Client: The target is a thioredoxin family protein from Chitinophagaceae: MKYLVLLLVICSLQARGADTTKLYNPYANAEKDLAALMIRAKAERKHVLVQIGGNWCVWCYKFNAMLQTDSTLKRMLEGSYILYHLNYSKENRNEAMLSRIGFPQRFGFPVLVVLDSAGNRLHTQDNTLLQKGNGYDFEKVKSFLYNWSPVALQACNYKES

My starting nanobody is: QVQLVESGGGLVQAGGSLRLSCAASGLTFSDYVTGWFRQAPGKEREFVAAIFYDGSTDYADSVKGRFTISRDNSKNTQYLQMNSLKPEDTAVYYCAAGRHGDPWEPPGYHYWGQGTQVTVSS

Folding the sequences together gives this model.
């Protein structure tokens, strides 16, 4: 009975509230996760889009929601990228991984890092430059997804004059 | 113009309670991480409590179990209920709102109130 009441107080308050889907996992092993995603990205000829932030972060959820709910942006994202949510929080700031990918936290959160399938850092995007009002600018986000896609970086697209 | 206005501070005896309020204008609290910080004389400003996007809260270890942060988005106001107050809780308490920074550290917050004094006598 005590264990049931304790579980209900902790679990049911978290499970029954508003959207309680956790976007980030503070206890994930980011190095292992990204290594697995690089293998998949190579097989699928995609880049890895790393969104750095936390479950505390209002604007991280706004950005993710736009990518997941707009049909055009979702198609572009899934066609060219594997999205990974890299945690930054009191429990785990992922300092070693952030150092390896160039200290993107200096831009605040969320911040976006584009990695190719070999793990090379192609771009760090200041997320505030994609914002408009209390949300995100559709055309700027769309352009960002195209400009850092594998197809946009193919040299053969730029050899004709 | 953004303003954060704290109220509810004052003098209270040890073991007593106070409720701080912070009303915001020029921004919408639900678009921010919001929290409370405090600064005692001769000390650095320190984290007290915050409310996060996922509805969760966090507290400094020194106030856990005694303080409760809450927010009423319809009134654009956050609160700090302070129970079982101790003399070491004596400080100026600041309301803060942040958008893109680390919510456990003062530099993570962009907007600050002017502060309200809380004095706990023994």
């Amino acid at each position: 009975m005590k264990y049931l009441v304790l579980l209900l107080v902790i679990c049911s308050l978290q499970a029954r509230g508003a959207d309680t889907t956790k976007l980030y996992n503070p206890y994930a092993n980011a190095e292992k996760d990204l290594a697995a995603l690089m293998i998949r990205a190579k097989a699928e000829r995609k880049h890895v889009l790393v969104q750095i932030g936390g479950n505390w972060c209002v604007w991280c959820y706004k950005f993710n929601a736009m990518l997941q709910t707009d049909s055009t942006l979702k198609r572009m994202l899934e066609g060219s990228y594997i999205l990974y949510h890299l945690n930054y929080s009191k429990e785990n700031r992922n300092e070693a991984m952030l150092s390896r990918i160039g200290f993107p936290q200096r831009f605040g959160f969320p911040v976006l890092v584009v990695l190719d399938s070999a793990g090379n850092r192609l771009h760090t995007q200041d997320n505030t430059l994609l914002q408009k009002g209390n949300g995100y600018d559709f055309e700027k986000v769309k352009s960002f997804l195209y400009n850092w896609s594998p197809v946009a970086l193919q040299a053969c697209n730029y050899k004709e004059s | 113009q953004v303003q954060l206005v704290e109220s509810g501070g004052g003098l209270v005896q040890a073991g007593g309670s106070l409720r701080l309020s912070c009303a915001a204008s020029g921004l919408t609290f639900s678009d921010y991480v919001t929290g409370w910080f405090r600064q005692a004389p001769g000390k650095e400003r320190e984290f007290v409590a915050a409310i996060f996007y996922d509805g969760s809260t966090d507290y400094a270890d020194s106030v856990k179990g005694r303080f409760t942060i809450s927010r009423d988005n319809s009134k654009n106001t956050q609160y700090l209920q302070m129970n079982s107050l101790k003399p070491e809780d004596t400080a100026v308490y600041y309301c803060a709102a942040g958008r893109h920074g680390d919510p456990w550290e003062p530099p993570g917050y962009h907007y600050w109130g002017q502060g309200t004094q809380v004095t706990v006598s023994s």

Where does it sit?

Consultant: On a site combining the target's helical residues V58, W59, Y61, K62 and T128 with loop residues including W56, Y88, S89, K90, R93, F109, Q131 and N134. Numbering runs sequentially along each chain, not by an antibody scheme. Nothing here has been made or measured; all structures and outcomes are computed. Every substitution is in the binder, and each mutant is compared with the baseline, the best design so far.

Client: What is the predicted binding consequence of P103W?

Consultant: Decline, a large one. P103 in CDR3 rests against the target's W56, and with tryptophan no reliable binding pose emerges. Proline's compact ring may both fit that surface and hold the loop's shape.

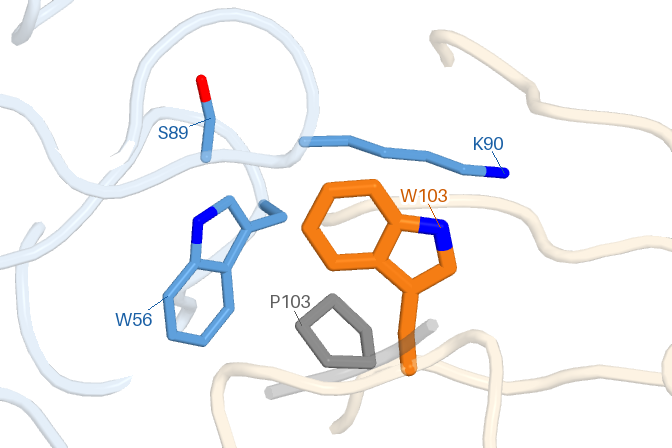
P103W near target W56, S89 and K90, with the old side chain gray, the new one orange and target residues blue. Here and below, any dashes link polar atoms that lie close in one sampled model; a bond that most other predictions lack is treated as absent in the text.

Client: True or false: with P103E, the nanobody binds less well than the baseline.

Consultant: True, far less well by prediction. Again the complex cannot be modelled confidently. Glutamate, like tryptophan, gives up proline's backbone restraint, and it would bring charge to a nonpolar contact.

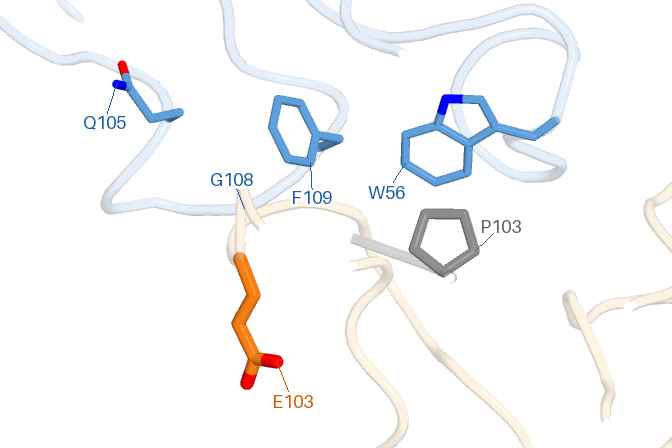
P103E laid onto the earlier design's pose, near target W56, G108 and F109.

Client: Is D31Y a favourable change?

Consultant: No, it is predicted to be unfavourable. D31 in CDR1 makes a salt bridge with the target's K62 and a backbone hydrogen bond to its W59. Tyrosine loses both and leans on target N134, apparently a poor exchange.

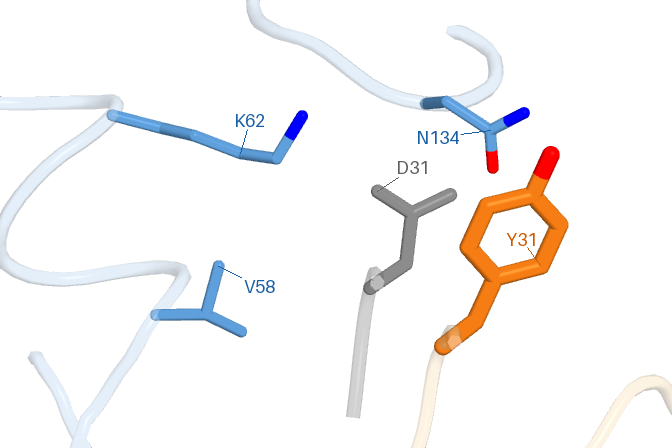
D31Y with target V58, K62 and N134.

Client: What is the expected effect of H100G?

Consultant: It is expected to diminish binding sharply. H100 in CDR3 lies against target W59 and T128 and hydrogen-bonds twice to the backbone of target F109. Glycine retains only the bond between backbones, and the binder's D31 loses its bond to W59. The ring seems to anchor the loop.

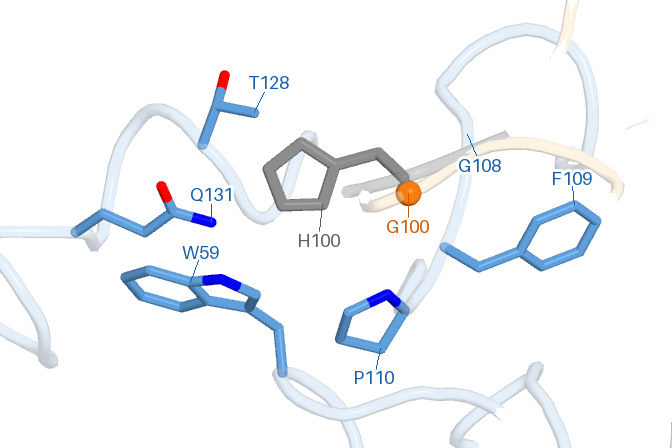
H100G with target W59, F109, T128 and neighbours.

Client: How does binding shift, if at all, with G98S?

Consultant: It shifts upward in the prediction, making this the new baseline. Neither residue at this CDR3 position keeps contact with the target, but the binder's E105 gains a salt bridge with target R93. Serine, less flexible than glycine, may steady the loop.

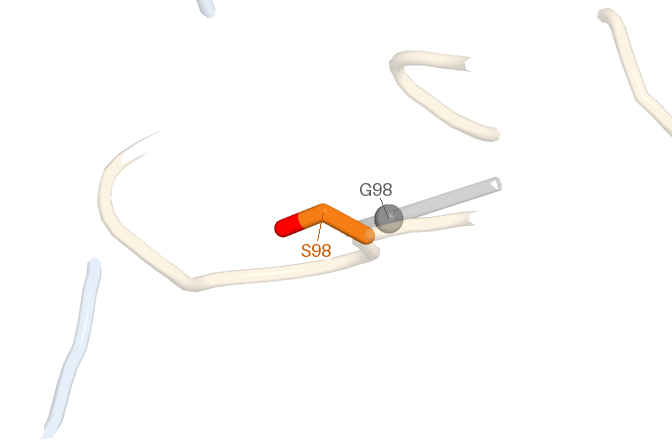
G98S, with no target residue close enough to draw.

Client: Is the R99K mutant a poorer binder than the baseline?

Consultant: No, it is predicted to be about equivalent, so the baseline stands. There, R99 in CDR3 lies along target W59 and hydrogen-bonds to target Q131 and the backbone of G133. Lysine keeps only the packing, suggesting those bonds add little.

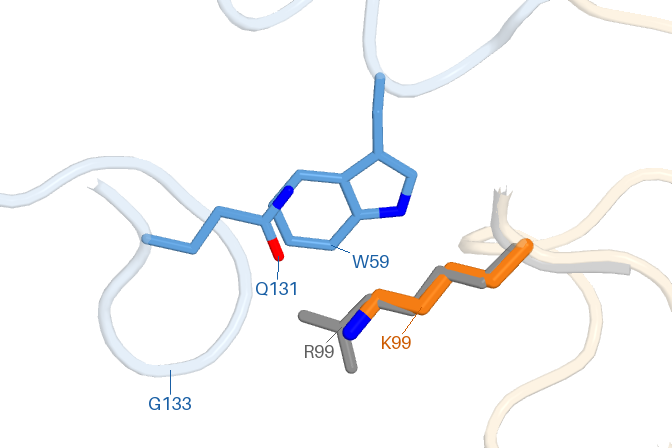
R99K with target W59, Q131 and G133.

Client: Sum up the binding consequence of D31N+R99K+H110D.

Consultant: A predicted improvement, and all three carry forward. N31 keeps the backbone bond to target W59 and trades the salt bridge for hydrogen bonds to target K62 and N134. K99 again keeps just its W59 packing, and CDR3 position 110 has no lasting target contact either way. The binder's H100 gains a hydrogen bond to target Q131. R99K alone is neutral, but no single substitution can be credited.

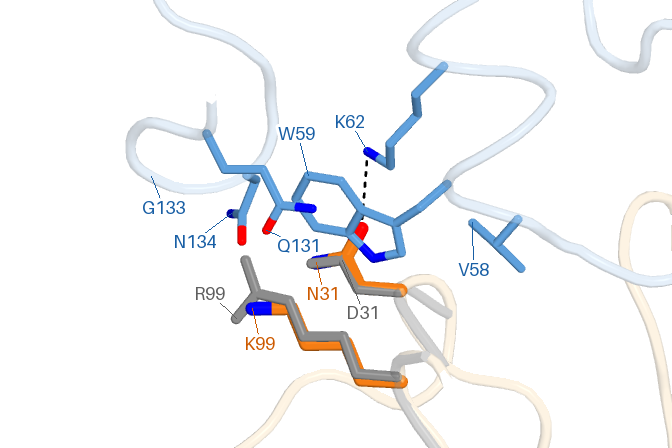
D31N and R99K with target W59, K62, Q131, N134 and neighbours.

Client: True or false: D58T binds less well than the baseline.

Consultant: True, with a steep predicted drop. D58 in CDR2 forms a salt bridge with target K90, while neutral threonine holds no contact. The bonds from binder Y53 to target W56 and binder H100 to target Q131 also go, so the charge pair may help position the whole nanobody.

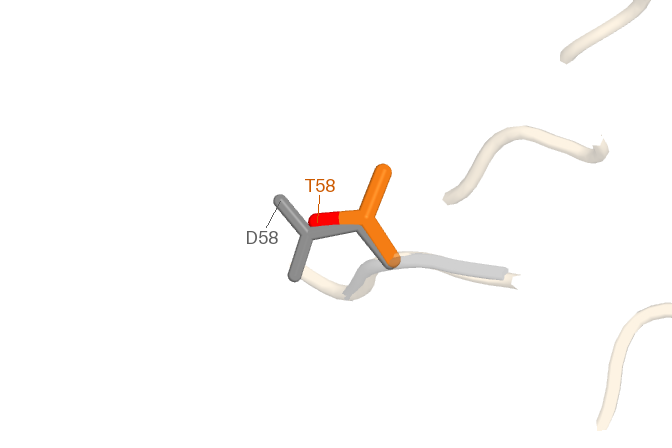
D58T, with the old binder laid onto the new pose and no target residue close enough to draw.

Client: Would D102A be favourable?

Consultant: No, the prediction is unfavourable. D102 in CDR3 packs against and hydrogen-bonds to target Y88, and pairs with target R93. Alanine merely grazes the target's W56, Y88 and F109, and the binder's E105 loses its R93 bridge too. New packing of binder N31 on target N134 apparently cannot compensate.

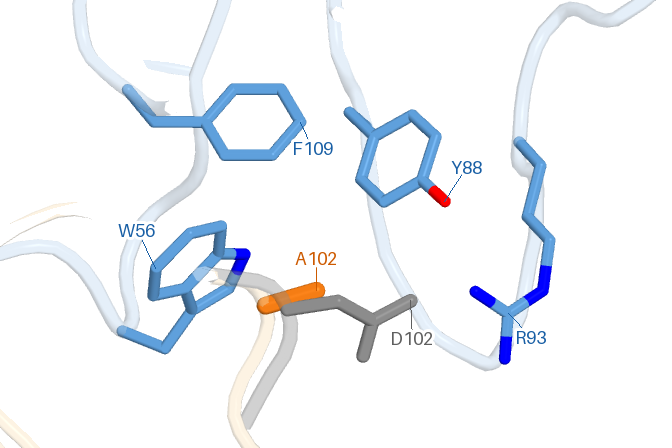
D102A with target W56, Y88, R93 and F109.

Client: What effect should I expect from Y53L?

Consultant: Expect much weaker binding. Y53 in CDR2 covers target V58 and Y61, and its backbone bonds to that of target W56. Leucine keeps only V58, and the binder's N31 loses all its hydrogen bonds to the target. The broad ring probably helps seat CDR1 as well.

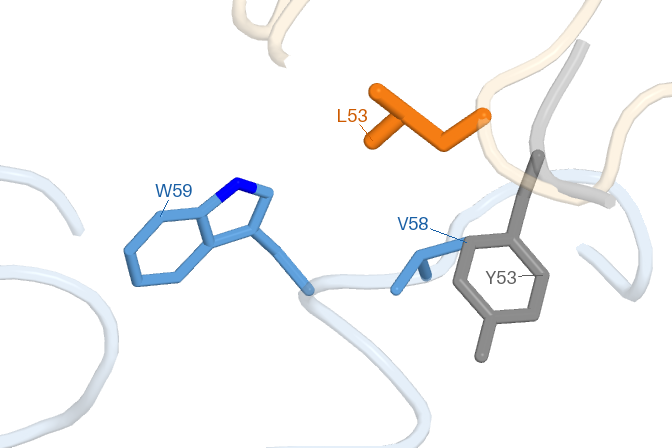
Y53L near target V58 and W59, with the old binder laid onto the new pose.

Client: Does binding shift with S30N?

Consultant: Not appreciably in the prediction, so S30 stays. Both residues only brush target V58 from CDR1, which probably leaves little to gain or lose.

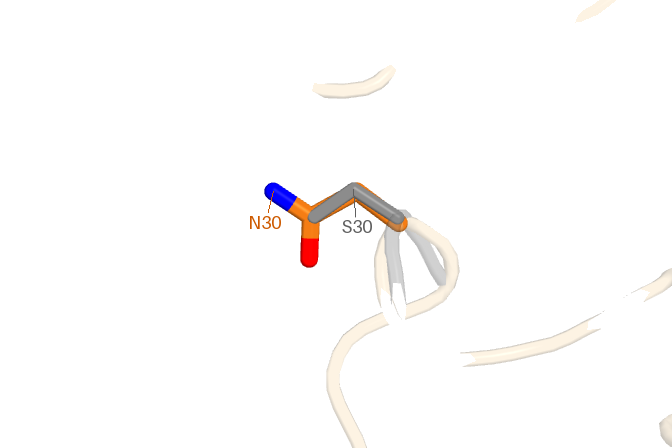
S30N, with no target residue close enough to draw.

Client: Is G101I a poorer binder than the baseline?

Consultant: Yes, far poorer as computed. G101 in CDR3 lightly touches target W56 and F109, and isoleucine yields no dependable pose. There may be no room for a branched side chain, or the loop may need glycine's backbone freedom.

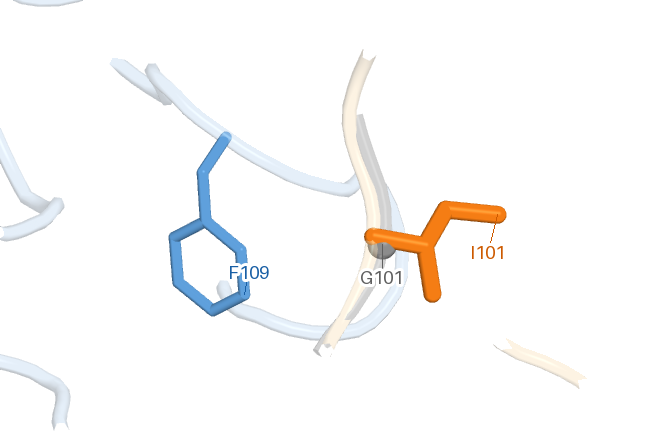
G101I beside target F109.

Client: What is predicted for D54G?

Consultant: Improvement, so it joins the baseline. D54 in CDR2 bridges to target K22 in the starting design, but by now only skims K22 and D19. Glycine has no persistent contact, while the binder's N31 gains packing on target N134. The contacts don't clearly explain the gain; glycine may relax the CDR2 turn.

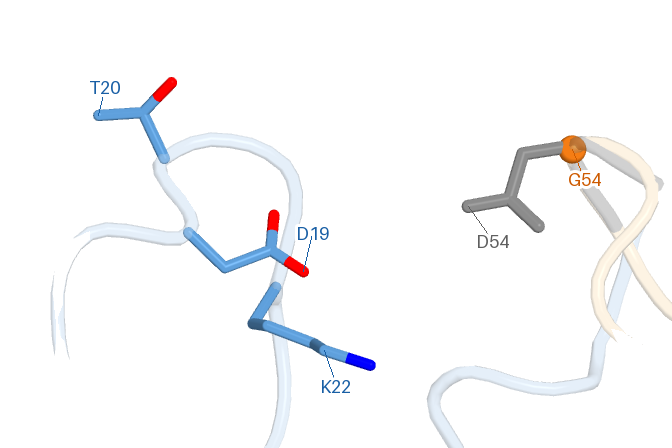
D54G with target D19, T20 and K22.

Client: True or false: V33L+D58Q+K99W binds less well than the baseline.

Consultant: True, much less well by prediction. L33 in CDR1 meets target W56 as valine does. Q58 touches target K90 without the salt bridge, and W99 keeps the packing on target W59 while adding a hydrogen bond to Q131. Binder H100 gains a bond to the backbone of target F107, but binder N31 loses its bonds to W59 and K62 and its N134 packing. Losing D58's charge fits the D58T result, though blame cannot be apportioned.

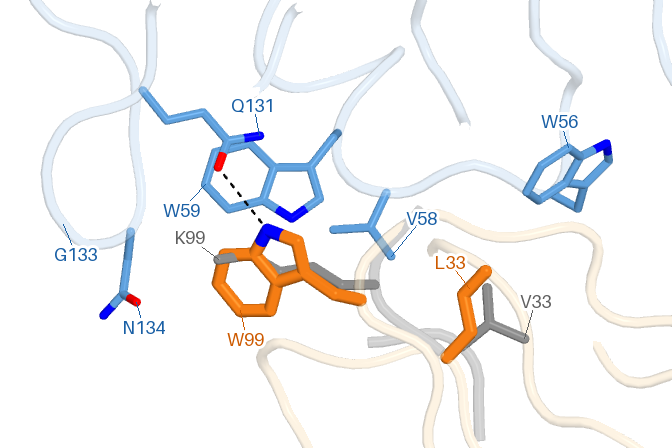
K99W and V33L with target W56, W59, Q131 and neighbours.

Client: Is E105K favourable?

Consultant: It is predicted to be neutral, so E105 stays. This CDR3 substitution replaces a salt bridge with a positive charge near target R93. That bridge therefore looks dispensable, and is a doubtful explanation for the G98S gain.

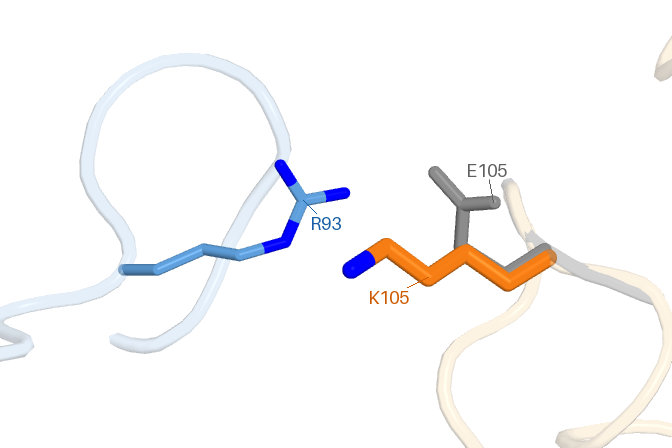
E105K beside target R93.

Client: What is Y53E expected to do?

Consultant: It is expected to diminish binding greatly. Like leucine, glutamate keeps target V58 but loses Y61 and the backbone bond to W56, and binder N31's hydrogen bonds vanish. Binder Y59 gains a backbone bond to target K90, seemingly too little. With greasy and charged replacements both faring badly, the aromatic ring appears to matter.

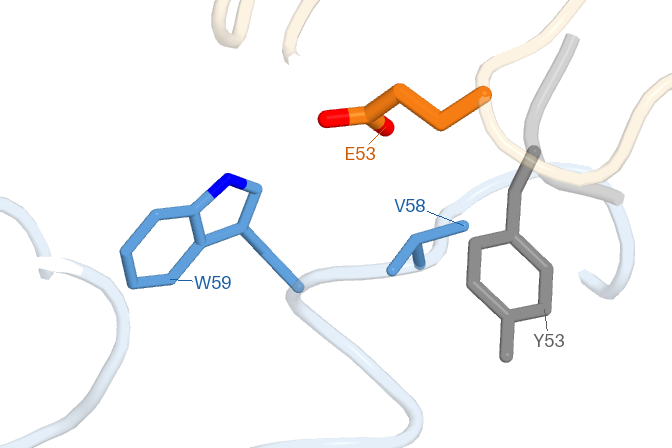
Y53E near target V58 and W59, with the old binder laid onto the new pose.

Client: Which way, if any, does binding shift with W104T?

Consultant: Far downward, in the prediction. W104 in CDR3 spans target W56, S89 and K90. Threonine keeps K90 and adds a hydrogen bond to target R93, which seems no replacement for the indole's wide surface.

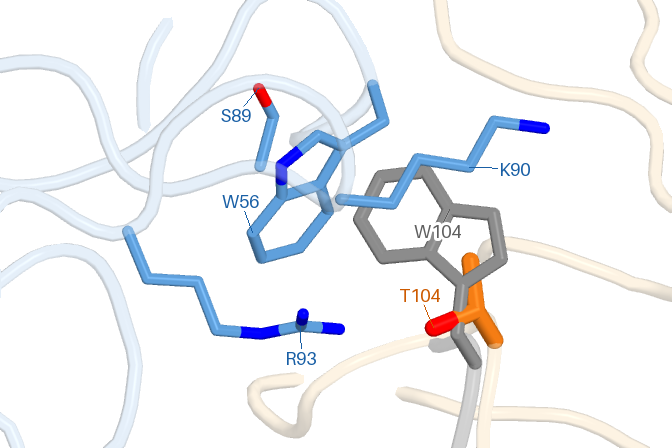
W104T with target W56, S89, K90 and R93.

Client: Which design is best overall?

Consultant: The one carrying D31N+D54G+G98S+R99K+H110D, with a confidently modelled interface and far better predicted binding than the start: QVQLVESGGGLVQAGGSLRLSCAASGLTFSNYVTGWFRQAPGKEREFVAAIFYGGSTDYADSVKGRFTISRDNSKNTQYLQMNSLKPEDTAVYYCAASKHGDPWEPPGYDYWGQGTQVTVSS

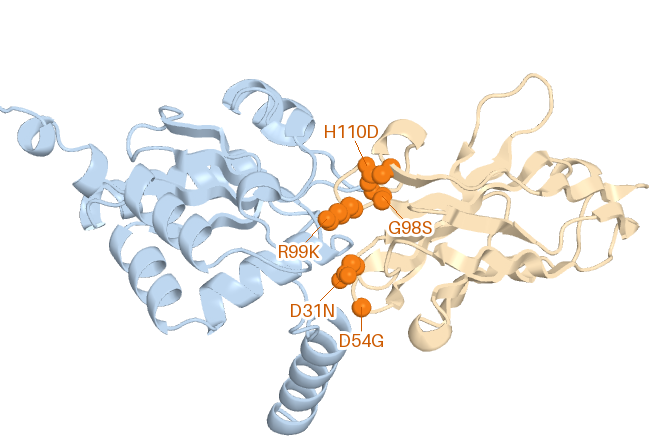
The whole final complex, target pale blue and binder pale orange, with side chains that differ from the start as orange spheres.

Client: So what does this target want from a binder?

Consultant: The predictions favour enclosing the target's W56 with the binder's V33, F52, P103 and W104, though V33 is never varied alone and F52 not at all. They favour rings at binder 53, against target V58 and Y61, and at 100, against W59 and T128, plus aspartates at 58 and 102 facing target K90 and R93. Binder 31 suits a small polar residue reaching K62, and 99 accepts arginine or lysine along W59. Serine at 98 and glycine at 54 seem to help indirectly, while 30 and 105 tolerate the changes tried.

Avoid bulk at 31 or 101, replacing P103, stripping the rings from 53, 100 or 104, and neutralising D58 or D102.